Mutations in a nanobody modelled against a restriction endonuclease domain-containing protein

The target is a restriction endonuclease domain-containing protein from unclassified Gemmatimonadota, possibly a single domain of it.

Target sequence: MSYVLKLRDVIVGRSDLAQRDADRRTAHGAFRPGLGWELVEPIFALLPVGDVDASDEQRSRYRRARDTLALVLYAPNGALVETSRIDITPDAASSTGLTLDVGIVDETFWRR

Starting nanobody, numbered sequentially along the chain: EVQLVESGGGLVQAGGSLRLSCVASGIIIEDRLMAWYRQPPGNERDWVATIFLDIPSAADSVKGRFTVSRDNAKNTLYLQMNSLEPEDTATYYCWDVFSLIWGQGTLVTVSS

The two are predicted to dock like this:
């Protein structure tokens, strides 16, 4: 069963979020794009990839655009998962070439 | 009530240009993810272009030929279409992704 990332009612993509770090309250996994991915992909391309540090202006622009999208994460059972951060980045090690990386503040997620 | 009204369609010769408009009411488009889709005769709707904040994007098939923009003061979304080809013939729709409201469409016919 997969976690589903949505923009309103549009599915942006899915991930199993198989890699979890309870101490940092983060999770990540391969991101499988849905039909809505093309709508939001330019936002996640605003931040430079790899070892190059983004400028303060680039980071601020990215965070503003990302947060204004207000993407919502849903658990496999359809329940909303409360998040602090949602990032989607290129990752050659991922089976899809993309990784979904989330900060998760939802206490129900971590009690499992 | 949210309404989107497209205009600017018509008959144009291959190689010509058209500018489509989508006037919005009931929403302020400035912070919204606004998109253009098109439905060729006998086919499904296809994504054409998207603008969110100051970040435009376009499908590969129209990149370099079509430019999406908006005028926030007029609450209007635009699609500038240049170098039109017969395969661009379609009904063009604007879409407010956040409310899932579609316009009624404007027909573009490109003759050879």
């Amino acid at each position: 069963m997969s976690y589903v990332l949505k923009l309103r009612d549009v599915i942006v993509g899915r991930s199993d979020l198989a890699q979890r770090d309870a101490d940092r309250r983060t999770a990540h996994g391969a991101f499988r794009p849905g039909l809505g991915w093309e709508l939001v992909e330019p936002i996640f391309a605003l931040l430079p990839v790899g070892d190059v540090d983004a400028s303060d202006e680039q980071r601020s622009r990215y965070r503003r655009a990302r947060d204004t999208l207000a993407l919502v994460l849903y658990a496999p059972n359809g329940a909303l998962v409360e998040t602090s951060r949602i990032d989607i980045t290129p990752d050659a090690a991922s089976s899809t070439g993309l990784t979904l990386d989330v900060g998760i503040v939802d206490e129900t997620f971590w009690r499992r | 009530e949210v309404q989107l009204v497209e205009s600017g369609g018509g008959l144009v010769q291959a190689g010509g240009s058209l500018r489509l408009s989508c006037v919005a009411s009931g929403i302020i488009i400035e912070d919204r993810l606004m998109a253009w889709y098109r439905q060729p005769p006998g086919n499904e709707r296809d994504w054409v272009a998207t603008i969110f904040l100051d970040i435009p994007s376009a499908a590969d098939s129209v990149k370099g030929r079509f430019t999406v923009s908006r005028d926030n003061a007029k609450n209007t979304l635009y699609l500038q279409m240049n170098s039109l080809e017969p395969e661009d013939t379609a009904t063009y729709y604007c879409w407010d992704v956040f409310s899932l409201i579609w316009g009624q469409g404007t027909l573009v016919t490109v003759s050879s």

All structures and effects on binding described here are computed predictions, not laboratory measurements.

The first variant introduces L53Q and I55W into the binder's CDR2 and is predicted to bind far worse than the starting design. Originally, L53 rests against target A65, and I55 against target I43 and L46. The variant cannot be placed reliably, but a polar amide and a bulky indole may fit this nonpolar, helical surface poorly.

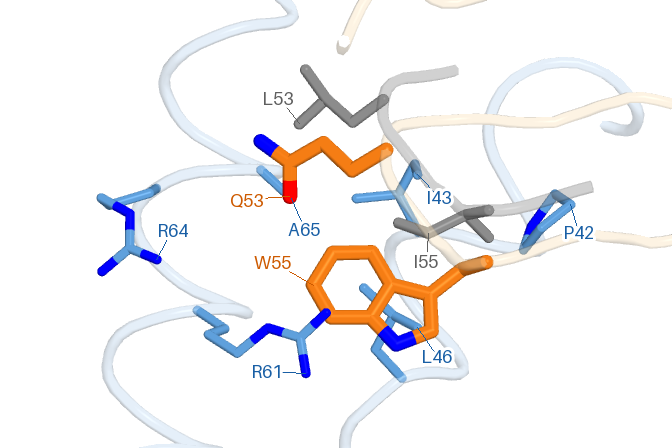
L53Q and I55W near target I43, L46 and A65, with old side chains gray, new ones orange and target residues blue. These views use one predicted model apiece and draw its polar contacts as dashes; a bond that most other predictions lack is treated as absent in the text.

With L53W and I55D, the predicted effect is strongly negative, and no dependable binding mode emerges. Tryptophan may crowd target A65, while aspartate would bring a charge to the hydrophobic target residues I43 and L46.

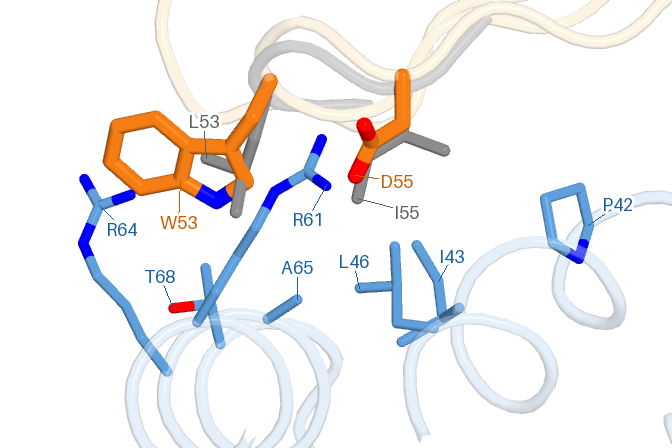
L53W and I55D laid onto the earlier pose near target I43, L46 and A65.

The CDR1 pair D31E and L33Y comes out far behind in the prediction. Binder D31 only grazes target T68, whereas L33 lies against target L39. The variant's position is uncertain, so contacts cannot show which mutation is responsible.

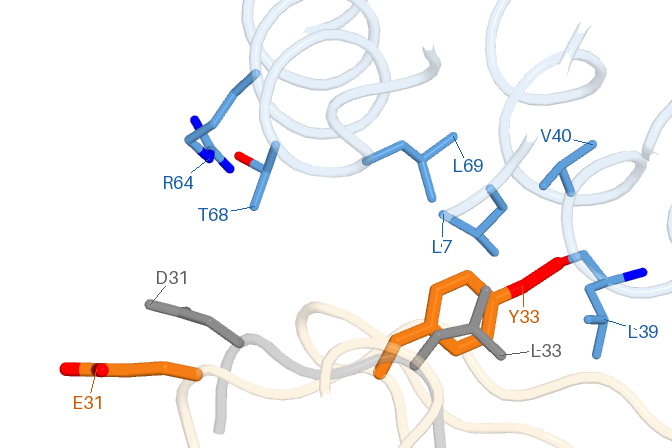
D31E and L33Y near target L7, L39, T68 and L69.

A variant with L33H and, in CDR2, T50A is expected to be a weaker binder. Histidine leaves target L39 for I43, A65 and L69, hydrogen bonding to the A65 backbone, and alanine gives up threonine's faint contact with L39. The pose shifts: binder Y37 gains a hydrogen bond to the target E38 backbone, but binder W47 loses E38, and F52 loses target A65 and T68. The new contacts apparently do not compensate.

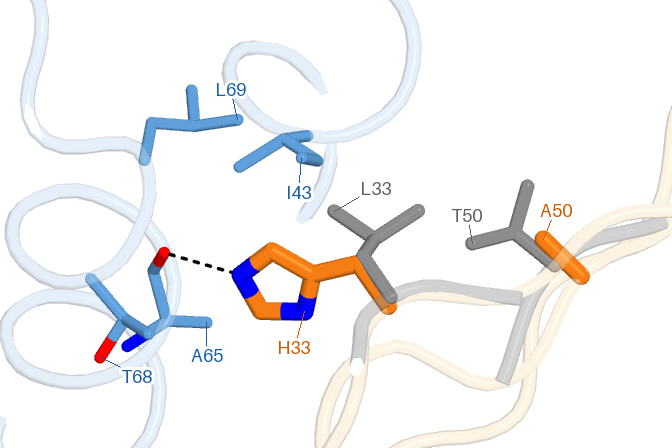
L33H and T50A near target I43, A65 and L69, with the old binder laid onto the new pose.

Combining L33P with L53S is expected to reduce affinity sharply. No reliable complex is obtained, plausibly because the smaller residues cannot replace the leucines against target L39 and A65. Proline may also distort CDR1.

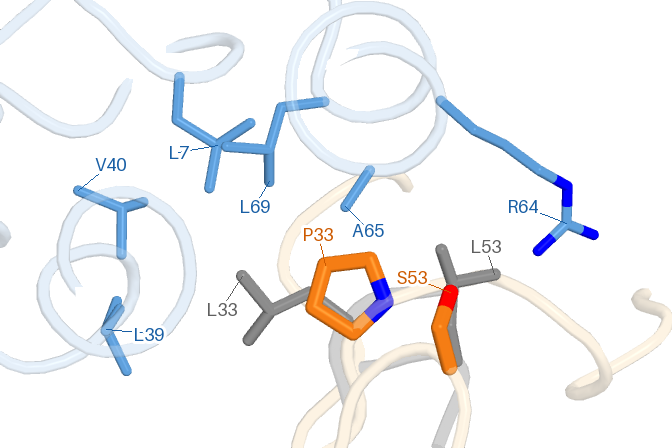
L33P and L53S laid onto the earlier pose near target L39 and A65.

F52L in CDR2, together with L100N in CDR3, is predicted to bind better and replaces the starting sequence as the working design. L52 keeps phenylalanine's contacts with target I43, A65 and L69 but not T68, and N100 no longer touches target D9. Binder L33 loses target L39, while framework Y37 now meets L39 and hydrogen bonds to target E38. Binder L53 also reaches target R64. The smaller leucine may let the nanobody settle more favorably, although neither mutation is tested alone.

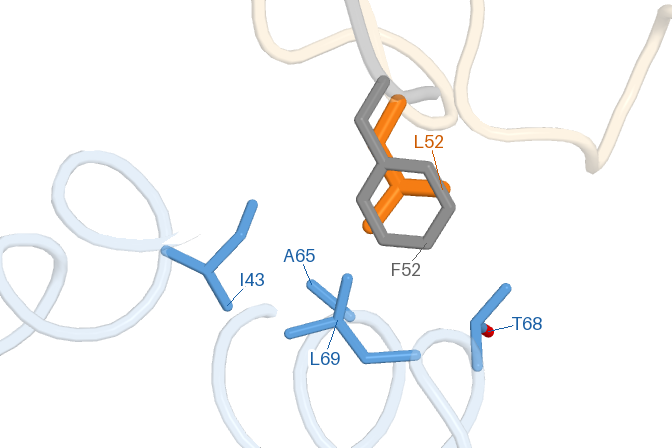
F52L near target I43, A65, T68 and L69.

For L53H with F98W in CDR3, the predicted effect is strongly negative. Histidine keeps target A65 and trades R64 for a hydrogen bond to T68. Tryptophan exchanges phenylalanine's packing against target L7 and R8 for contact with T68 and a backbone hydrogen bond to R8. Binder Y37 also loses its bond to target E38. The new hydrogen bonds seem a poor return for these losses.

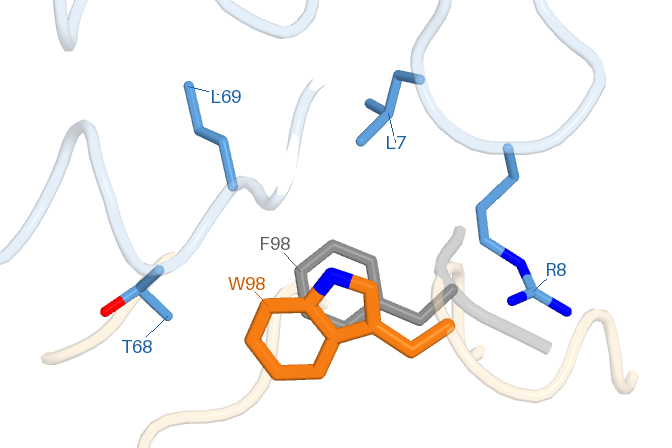
F98W near target L7, R8, T68 and L69.

The variant carrying I55W and V97W is expected to be a much weaker binder. In the working design, I55 touches target I43, L46 and R61, and V97 in CDR3 touches target L7. As with the earlier I55W variant, the placement is unreliable, which suggests too little room for tryptophan at one or both sites.

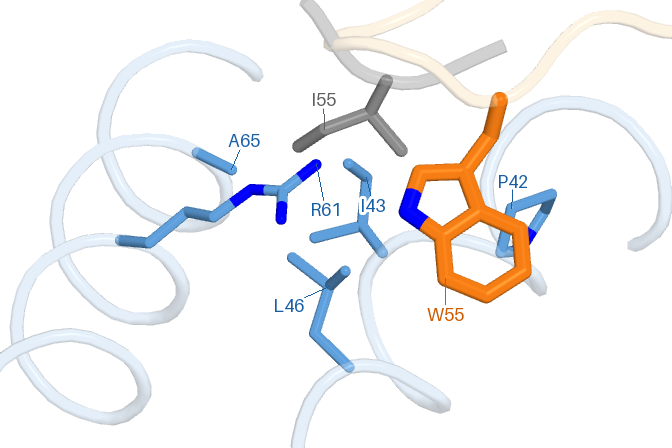
I55W near target I43, L46 and R61.

I55V with S57E leaves predicted binding about the same, and the working design is retained. Valine preserves contact with target I43 and L46 while exchanging R61 for P42, and glutamate lies against target P42 as serine did. Binder D54 gains a backbone hydrogen bond to target R61, and W95 loses target V10. Valine's similar branched shape probably helps it substitute for isoleucine.

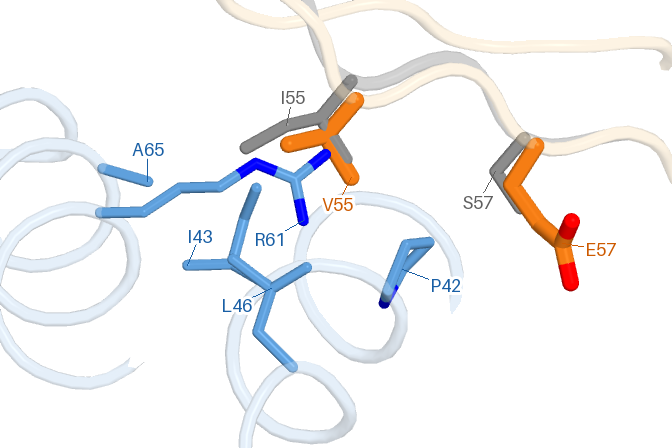
I55V and S57E near target P42, I43 and L46.

D54Q and I55N together are also neutral in the prediction and are not carried forward. At binder position 54, a backbone hydrogen bond replaces the salt bridge to target R61. N55 loses target I43 but keeps L46 and hydrogen bonds to R61, while binder L53 loses target A65. The new polar contacts may offset the losses, and the salt bridge appears replaceable.

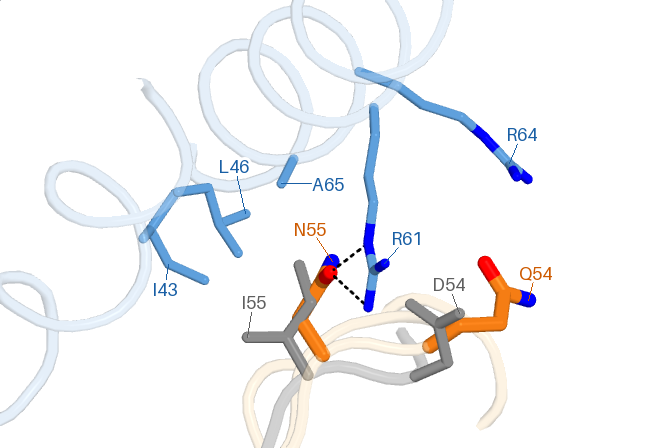
D54Q and I55N near target I43, L46 and R61.

T50I with F98D is predicted to bind far worse. Isoleucine touches target L39, as threonine does in the working design. Aspartate forms a salt bridge with target R8 but gives up the ring's packing against L7 and R8, and binder W95 loses target V10. An exposed ion pair may be worth less here than buried nonpolar surface.

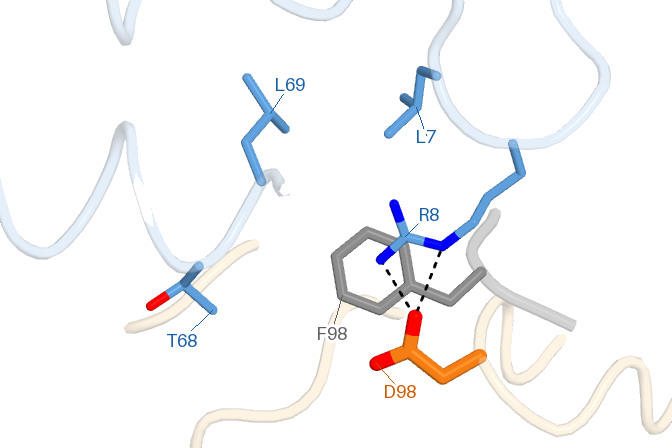
F98D near target L7, R8 and L69.

The pair I55Q and F98Y comes out behind in the prediction. Glutamine retains target L46 but loses I43 and R61, without the hydrogen bond that asparagine made. Tyrosine keeps target L7 and hydrogen bonds to the L69 backbone but loses R8. Reduced packing at either site could account for the result.

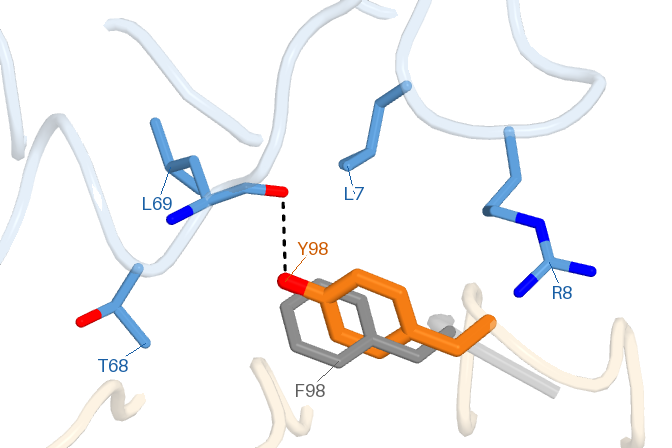
F98Y near target L7, R8 and L69.

R32S and L33F in CDR1 are expected to enhance affinity, and both enter the working design. Neither arginine nor serine at binder position 32 makes lasting contact with the target. L33 only brushes target L7, L39 and L69, whereas F33 sits firmly against them. The ring probably fills this leucine-lined hollow better, and unlike the tyrosine and histidine tried earlier it has no polar group to bury. R32S may also contribute.

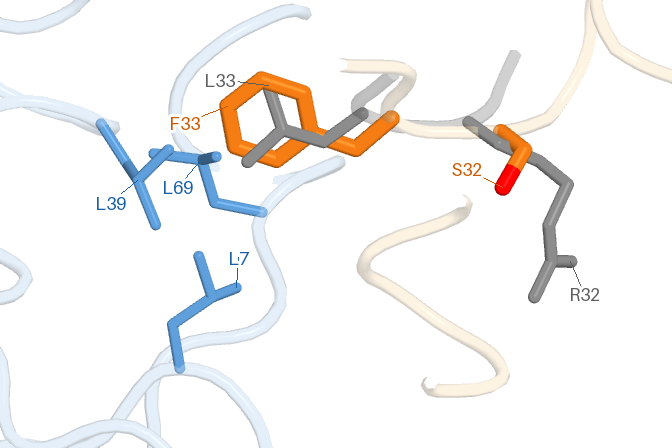
R32S and L33F with target L7, L39 and L69.

L52I combined with D54N comes out far behind in the prediction. Leucine spans target I43, A65, T68 and L69 at this stage, but isoleucine reaches only I43. N54 loses an already marginal contact with target R61, and binder L53 loses target R64. Since a neutral residue at position 54 was tolerated earlier, isoleucine's different branching is the likelier cause.

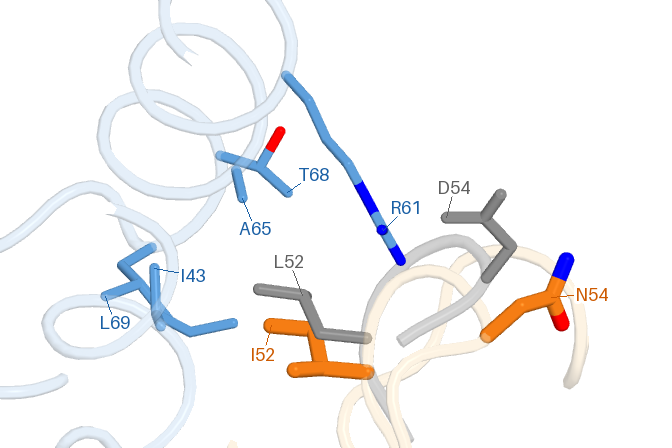
L52I and D54N near target I43, R61, A65, T68 and L69.

For P56A in CDR2 with S99H in CDR3, the predicted effect is positive, and this variant becomes the working design. Neither position touches the target consistently before or after mutation, so contacts do not explain the gain. A change in loop conformation is one possibility.

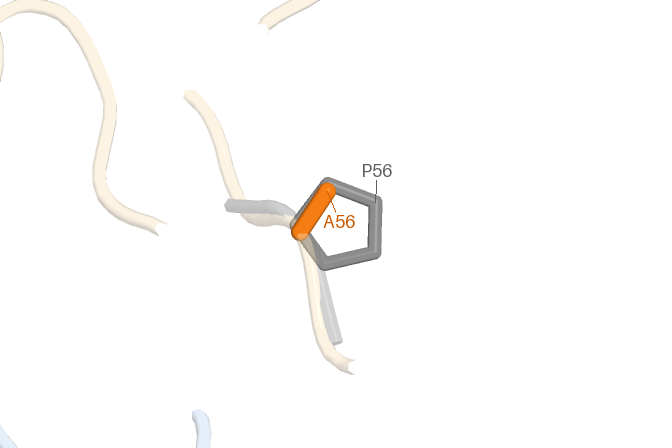
P56A, with no target residue close enough to be drawn.

F33N with L53I is expected to reduce affinity greatly. Asparagine only skims target L7, L39 and L69, which phenylalanine covered. Isoleucine keeps target R64 and A65 but loses T68, as does neighboring binder L52, and binder Y37 loses target E38 and L39. Binder T50 and V97 gain contact with L39, but this seems insufficient to replace the ring.

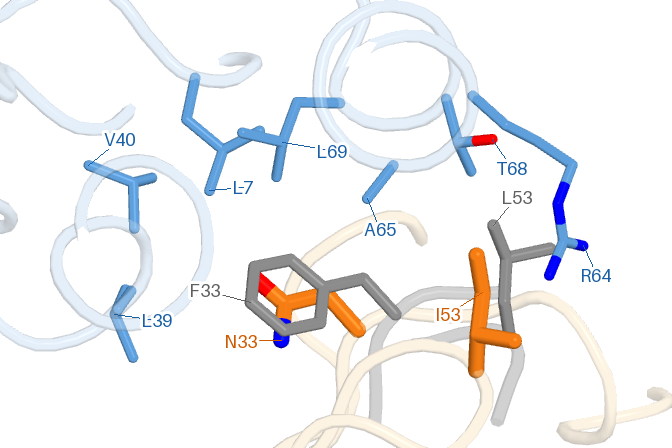
F33N and L53I near target L7, L39, R64, A65, T68 and L69.

The best design overall carries R32S, L33F, F52L, P56A, S99H and L100N. It is predicted to bind far better than the starting design, with a confidently modelled interface.

Final sequence: EVQLVESGGGLVQAGGSLRLSCVASGIIIEDSFMAWYRQPPGNERDWVATILLDIASAADSVKGRFTVSRDNAKNTLYLQMNSLEPEDTATYYCWDVFHNIWGQGTLVTVSS

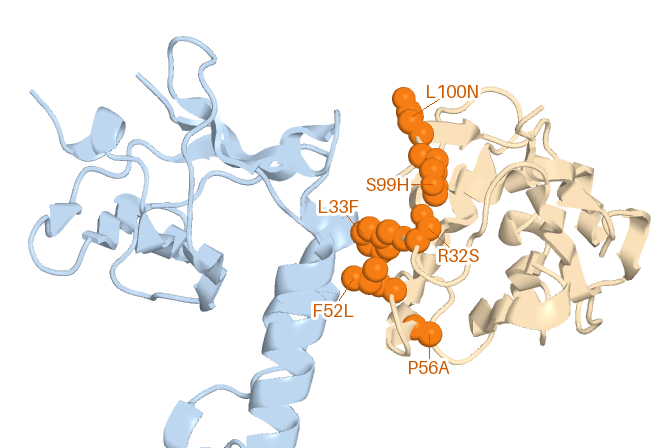
The final complex, with the target pale blue, the binder pale orange and side chains that differ from the start as orange spheres.

The predictions favor a binder that covers this target's hydrophobic surface with closely fitting nonpolar side chains. Phenylalanine suits binder position 33, against target L7, L39 and L69, and position 98, against target L7, R8, T68 and L69. Leucine suits positions 52 and 53, which together cover the helical target residues I43, R64, A65, T68 and L69. Position 55, beside target I43 and L46, favors a compact residue such as isoleucine or valine, with asparagine tolerated alongside D54Q. Binder Y37, W47, S57, W95 and V97 extend the interface across target L7, V10, E38, L39 and P42. The hydrogen bond from Y37 to target E38 accompanies the improved designs, whereas the salt bridge from D54 to target R61 appears optional.

The predictions argue against tryptophan or aspartate at position 55, isoleucine at 52, polar residues or proline at 33, and the replacements tried for L53 and F98. Because every variant combines two mutations, these preferences are inferences, but trading nonpolar packing for a new hydrogen bond or salt bridge generally does not improve predicted binding.